# Mutation trials on a minibinder against a cupin domain-containing protein

The target is a cupin domain-containing protein from a Candidatus Saccharibacteria bacterium.

Target sequence: MFEARDGYERSVLLTENDFKSDTKLQLMRLAPGQSIKPHHHNTRTECFRIVSAEGQIKINGDVVAQTENDVVLCEPGDVHEFINTSTKEALTVLVVLTNDPGNQDMIWEQ

Starting minibinder sequence: MRRIFARFSPEEREILRRHGAPVIRLAFRFALRRRRPGRGGGSSARRERDLEELDLIAEAFDEVLRGGDDEEAWERFEERLRRFQRRR

The two are predicted to dock like this:
């Protein structure tokens, strides 16, 4: 079930209790023209897979993914950003999170 | 666990069916790389077994998602994952 966040939506699919480990599986969704500003994590690792038609994931300023099925590893310290380049469709990204200590691990670059 | 899948929307279930096993395989492959960065110079056979076990974990997850939400499929997936993580 999608819940609103700052500039995007999130659906929690499976939790650490489901995996019996420090692993979570989530969806994030950006409406047409939305973006998530550059940020990094100190501890959390994220693996992103684009599951919608188009959009951009940037790591440290470089576009590293922009089409369906593209996969990106985001390690602690990697500055990353999401940009929905579509004018008509949502950007949906499947995310595996590991080693997530919680919301305090969101470090905005601005 | 079956109740967890009953809570997913049709859209969420379709995304999981198509993309769940591939993203799980890659996420744990990255974690495996970080866990054992060059420590086992004579351990290439162990690394190959670990990579094969990741493929089996991903297949087990995919079977849960494709073959219905039965308890035996979930138990097989959970046991494989638990064994893999215990051997770290």

All structures and binding outcomes described here are computational predictions, and none has been measured experimentally.

Trial 1. The mutation F61N, in helix 2 of the binder, is disfavored by the calculation relative to the starting design. Phe61 rests against target Leu14, whereas the smaller, polar Asn61 makes no lasting contact. Binder Ile24 and Phe77 also lose target Phe19, suggesting that the ring supports a wider hydrophobic patch. The starting design remains the current lead.

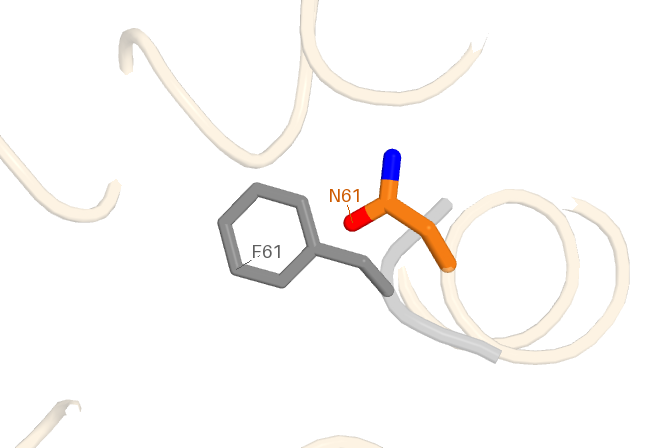
F61N with the old binder overlaid on the new pose, the old side chain gray and the new one orange; target residues, blue in close-ups, are too distant to appear here. In every panel, a dashed line is a polar contact in that particular model; the discussion ignores those that don't recur across predictions.

Trial 2. The calculation disfavors H19D, in helix 1. Binder His19 hydrogen-bonds to target Arg49 and lies against it and Val51. Asp19 forms a salt bridge with that arginine but sits near the like charge of target Glu68. The pose shifts, and contacts including binder Val23 with target Val96 disappear. These costs may outweigh the new ion pair in this background.

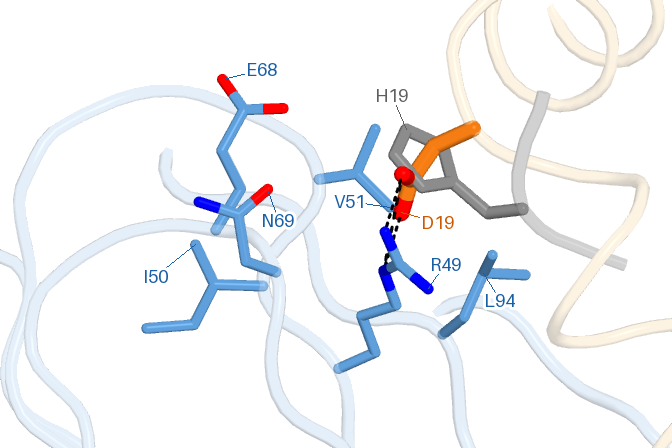
H19D with nearby target residues, including Arg49, Val51 and Glu68.

Trial 3. M1G, at the start of the binder's N-terminal loop, is favored and gives the new current lead. Neither methionine nor glycine touches the target consistently, so the contacts do not explain the gain.

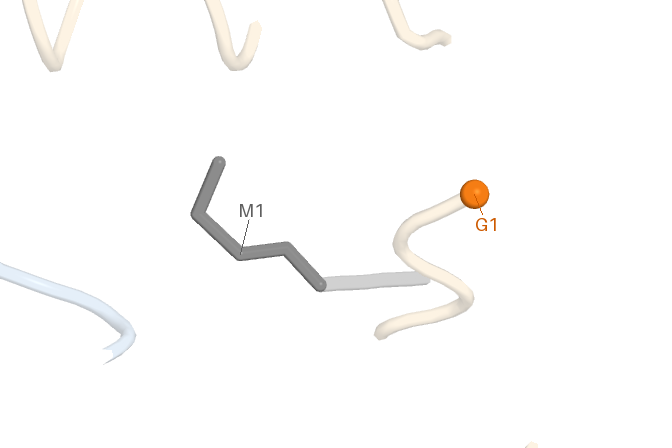
M1G with the old binder overlaid on the new pose and no target residue in range.

Trial 4. Together, R2K and F8Y in the N-terminal loop, E11Q in helix 1 and Q85M in helix 3 are strongly disfavored, and the variant cannot be placed reliably on the target. In the current lead, Phe8 touches target Leu13 and Leu14, Glu11 pairs with target Arg29, and Gln85 hydrogen-bonds to target Ser21 and Thr23. Removing those polar interactions or adding a hydroxyl beside the leucines could be costly, but no mutation is isolated.

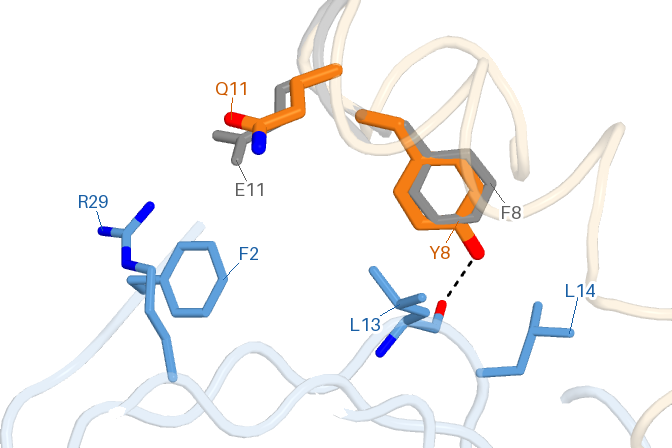
F8Y and E11Q with target Phe2, Leu13, Leu14 and Arg29.

Trial 5. F77L, in helix 3, is disfavored by the calculation. Binder Phe77 meets target Phe19, but Leu77 finds no steady partner, and binder Ile24 loses the same target ring. Hydrophobicity alone appears insufficient here without the reach or flat face of phenylalanine.

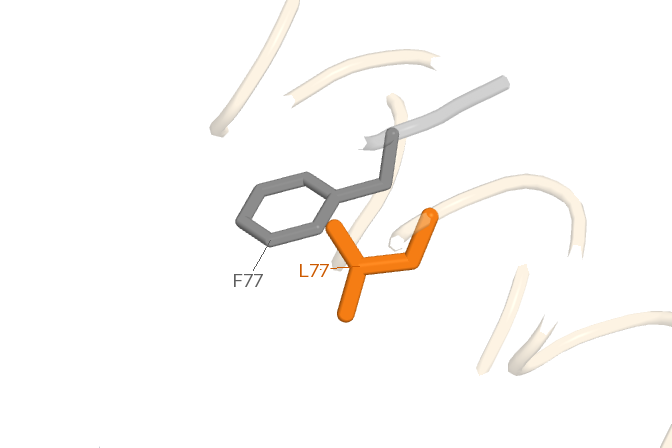
F77L with the old binder overlaid on the new pose and no target residue near enough to draw.

Trial 6. The calculation favors E78Q, in helix 3, which joins M1G in the current lead. Both side chains lie against target Lys20, but Gln78 adds a hydrogen bond to the backbone of target Asp18. An amide can donate a hydrogen bond where a carboxylate cannot, which plausibly accounts for the preference.

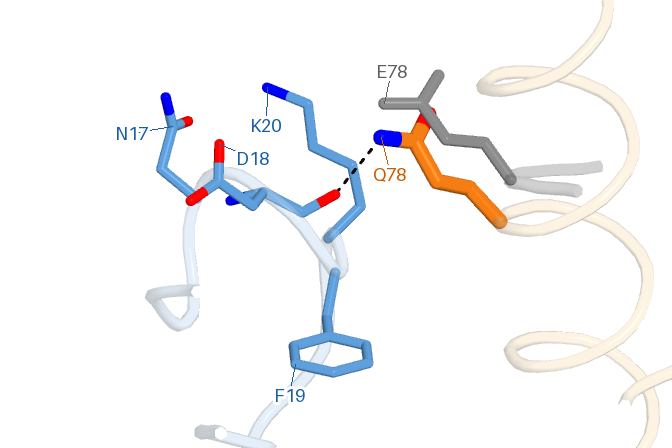
E78Q with target Asn17, Asp18, Phe19 and Lys20.

Trial 7. I4E, in the N-terminal loop, is essentially neutral and is not retained. Neither residue has a persistent target contact, consistent with a position that tolerates very different side chains.

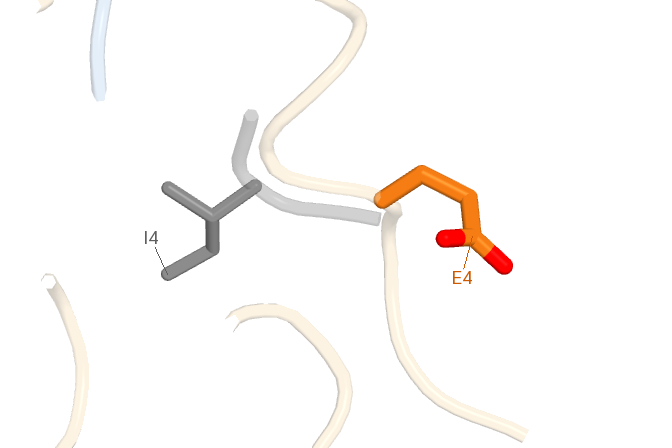
I4E, with no target residue close enough to show.

Trial 8. Shortening a helix 1 side chain with I15A is disfavored. Binder Ile15 fits against target Leu27, Val51 and Leu94, of which alanine reaches only Leu27. A methyl group probably leaves this hydrophobic strand surface underfilled.

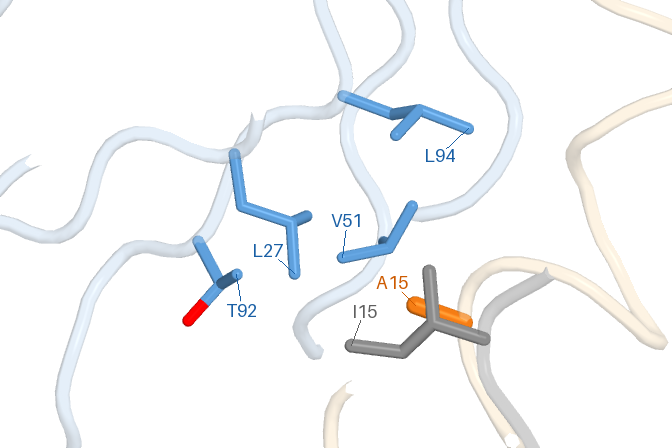
I15A with target Leu27, Val51, Thr92 and Leu94.

Trial 9. P22E, in helix 1, is neither favored nor disfavored, and the current lead stands. Binder Pro22 only grazes target Arg49. Glu22 lies against that arginine without forming a salt bridge, while binder His19 loses its hydrogen bond and packing there. One contact may simply substitute for another.

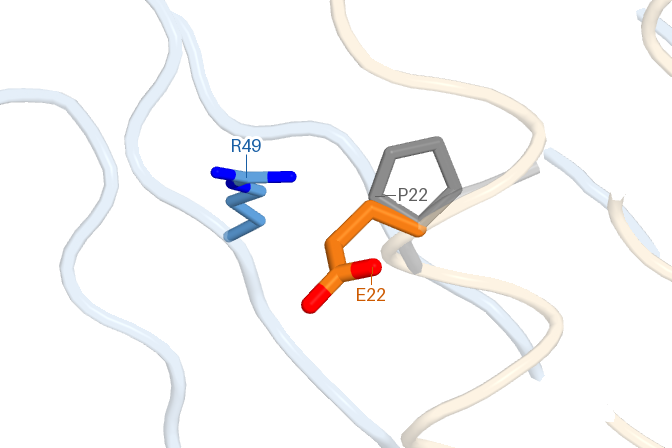
P22E with target Arg49.

Trial 10. H19D, now made alongside the retained M1G and E78Q, leaves the prediction about level and is not adopted. Binder Asp19 keeps the packing against target Arg49 and Val51 and replaces the histidine's hydrogen bond with a salt bridge. The shifted pose and close approach to target Glu68 seen in trial 2 do not recur, which may explain why the same mutation now carries no clear penalty.

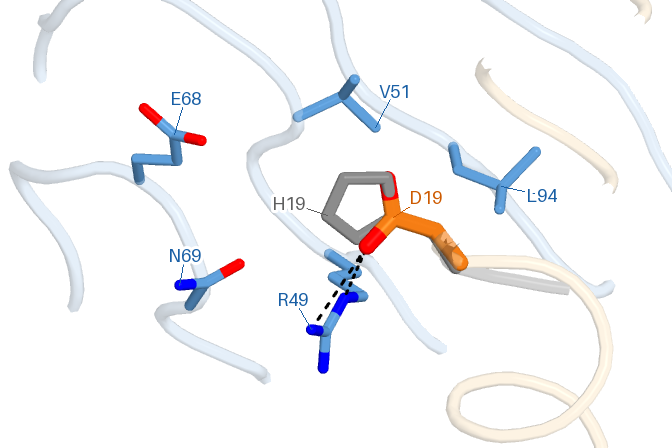
H19D with target Arg49, Val51, Glu68, Asn69 and Leu94.

Trial 11. The combination of H19W, P22D and F28L in helix 1 with L81V in helix 3 is heavily disfavored. Binder Trp19 spreads over target Arg49, Val51 and Glu68 but lacks the histidine's hydrogen bond. Binder Asp22 gains a salt bridge to target Arg49, while binder Arg18 loses one to target Glu68. Binder Leu28 keeps little of the phenylalanine's contact with target Thr23 and none with Thr98, although Val81 still reaches target Phe19. The added ion pair does not rescue the set, and the loss cannot be assigned to one mutation.

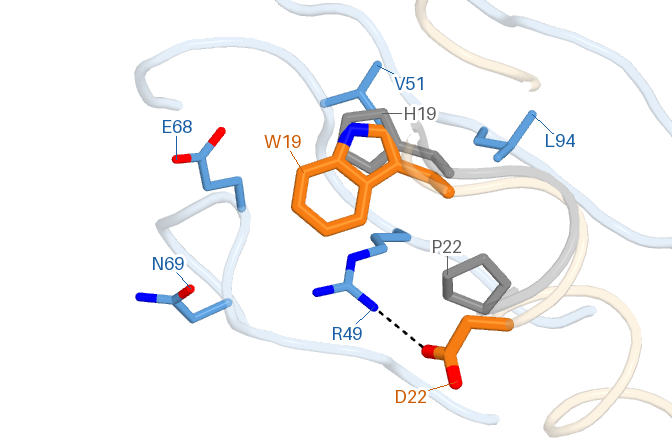
H19W and P22D with target residues including Arg49, Val51 and Glu68.

Trial 12. R7L in the N-terminal loop, E12Q and I15R in helix 1, and L81M in helix 3 are jointly disfavored by a wide margin, with no dependable pose. In the current lead, Arg7 forms a salt bridge with target Asp18, Glu12 hydrogen-bonds to target Ser11 and the Met1 backbone, and Leu81 touches target Phe19. Losing the salt bridge and placing a charge in the hydrophobic site of binder Ile15 are plausible causes, though neither is tested alone.

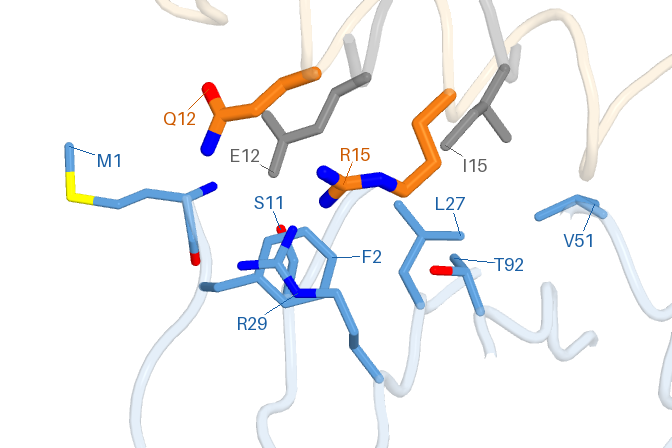
E12Q and I15R overlaid on the earlier design's pose, with target residues including Met1, Ser11, Leu27 and Val51.

Trial 13. F8I in the N-terminal loop, H19Q in helix 1, and W74N and Q85L in helix 3 are strongly disfavored as a group. The modelled complex is too uncertain to assign new contacts. The set removes the rings of binder Phe8, which meets target Leu13, and binder Trp74, which covers target Leu14 and Asp18. Leucine also cannot reproduce the hydrogen bonds from binder Gln85 to target Ser21 and Thr23, so several losses may add up.

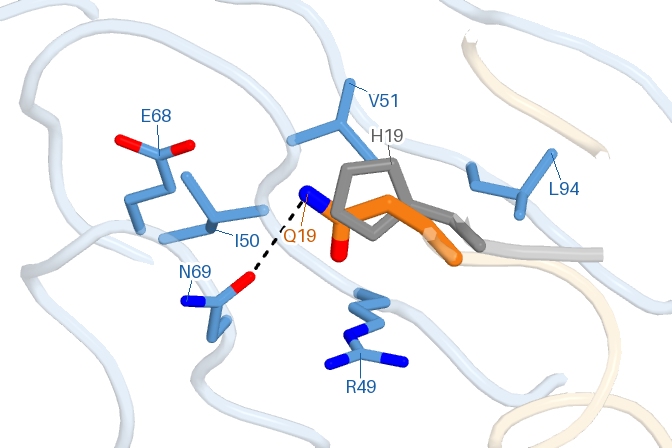
H19Q with target residues including Arg49, Val51 and Glu68.

Trial 14. I4E and F5L in the N-terminal loop, with H19D and L26A in helix 1, are favored by the calculation, and all four enter the current lead. Binder positions 4 and 5 make no steady contact before or after. Asp19 again pairs with target Arg49, and Ala26 only brushes target Cys47 and Val71, where leucine rested against the valine. Binder Ser9 gains contact with target Met1, while binder Phe28 loses target Thr23. Since I4E and H19D are each neutral in this background, the gain may come from F5L, L26A or the combination.

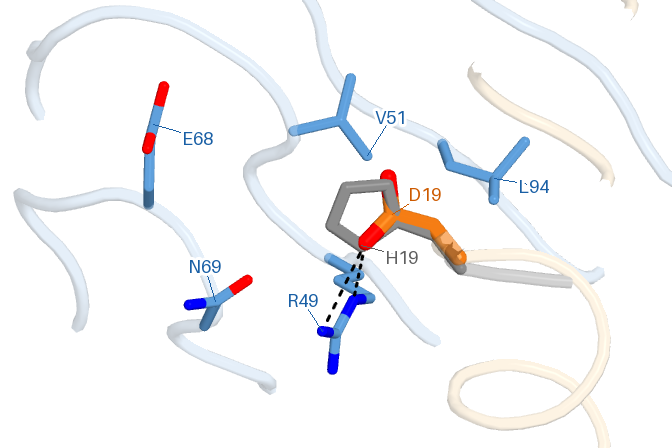
H19D shown among target Arg49, Val51, Glu68, Asn69 and Leu94.

Trial 15. F8V in the N-terminal loop, combined with I15L, V23M and A27V in helix 1, is sharply disfavored. Binder Met23 extends its contacts to target Cys47, Phe48 and Val95, and binder Val27 adds target Thr98. Binder Val8 still touches target Leu13, but Leu15 retains only target Val51. The pose moves, breaking the salt bridges from binder Arg7 and Glu11 to target Asp18 and Arg29, respectively. Extra bulk at positions 23 and 27 may displace the helix, although the four effects cannot be separated.

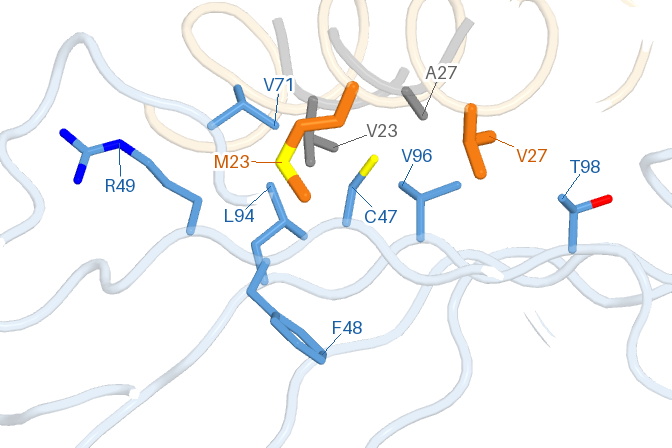
V23M and A27V with target residues including Cys47, Arg49, Val96 and Thr98.

Trial 16. The calculation disfavors Q78E, which restores the original helix 3 residue. Binder Glu78 stays against target Lys20 but loses the hydrogen bond to the target Asp18 backbone. Binder Ile15 and Phe77 also lose target Leu94 and Phe19, respectively, though binder Phe28 picks up the latter. This reversal supports the inference from trial 6, and Gln78 is kept.

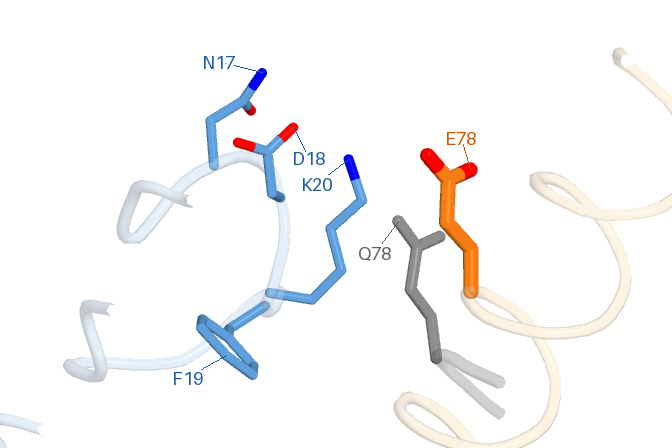
Q78E with target Asn17, Asp18, Phe19 and Lys20.

Trial 17. R36G, in the loop after helix 1, makes no appreciable difference and is not carried forward. Neither residue engages the target steadily. The contact between binder Ser9 and target Met1 disappears without evident cost, suggesting that it contributes little.

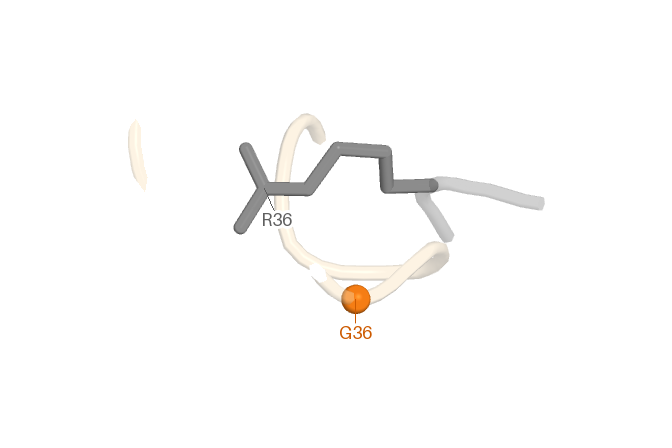
R36G with the old binder overlaid on the new pose and no target residue within range.

The best design overall comes from trial 14 and carries M1G, I4E, F5L, H19D, L26A and E78Q. It is strongly favored over the starting design, and its interface is predicted with confidence.

Final sequence: GRRELARFSPEEREILRRDGAPVIRAAFRFALRRRRPGRGGGSSARRERDLEELDLIAEAFDEVLRGGDDEEAWERFQERLRRFQRRR

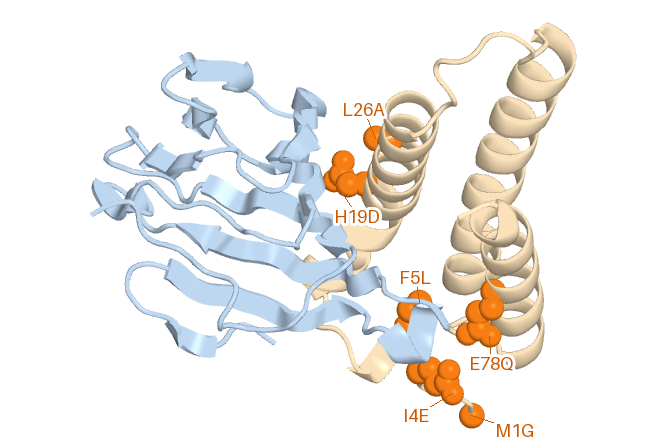
The whole final complex, with the target pale blue, the binder pale orange and side chains that differ from the start as orange spheres.

Against this target, the predictions favor a helix that lays well-fitted nonpolar side chains across the strands. Binder Ile15 covers target Leu27, Val51 and Leu94, while binder Val23, Ala27 and Phe30 extend the interface over target Cys47, Val71, Leu73 and Val96. A second patch, around target Leu14 and Phe19, takes large hydrophobic groups from binder Ile24, Phe61, Trp74, Phe77 and Leu81. Single mutations support Ile15, Phe61 and Phe77 most directly.

Among polar contacts, the clearest predicted preference is for glutamine over glutamate at binder position 78, beside the target Asp18 backbone. Position 19 can engage target Arg49 with histidine or aspartate, apparently provided that the acid stays clear of target Glu68. The best design also keeps binder Arg7 and Glu11 opposite complementary charges, and binder Glu12 and Gln85 hydrogen-bonded to target Ser11 and Ser21, although these four are tested only in groups.

The predictions argue against shrinking binder Ile15 or trading the rings at positions 61 and 77 for smaller side chains. More tentatively, they disfavor a charge at position 15, added bulk at positions 23 and 27, and replacing several established contacts at once. Binder positions 1, 4, 5, 22, 26 and 36 tolerate the substitutions tried and appear to offer the most room for variation.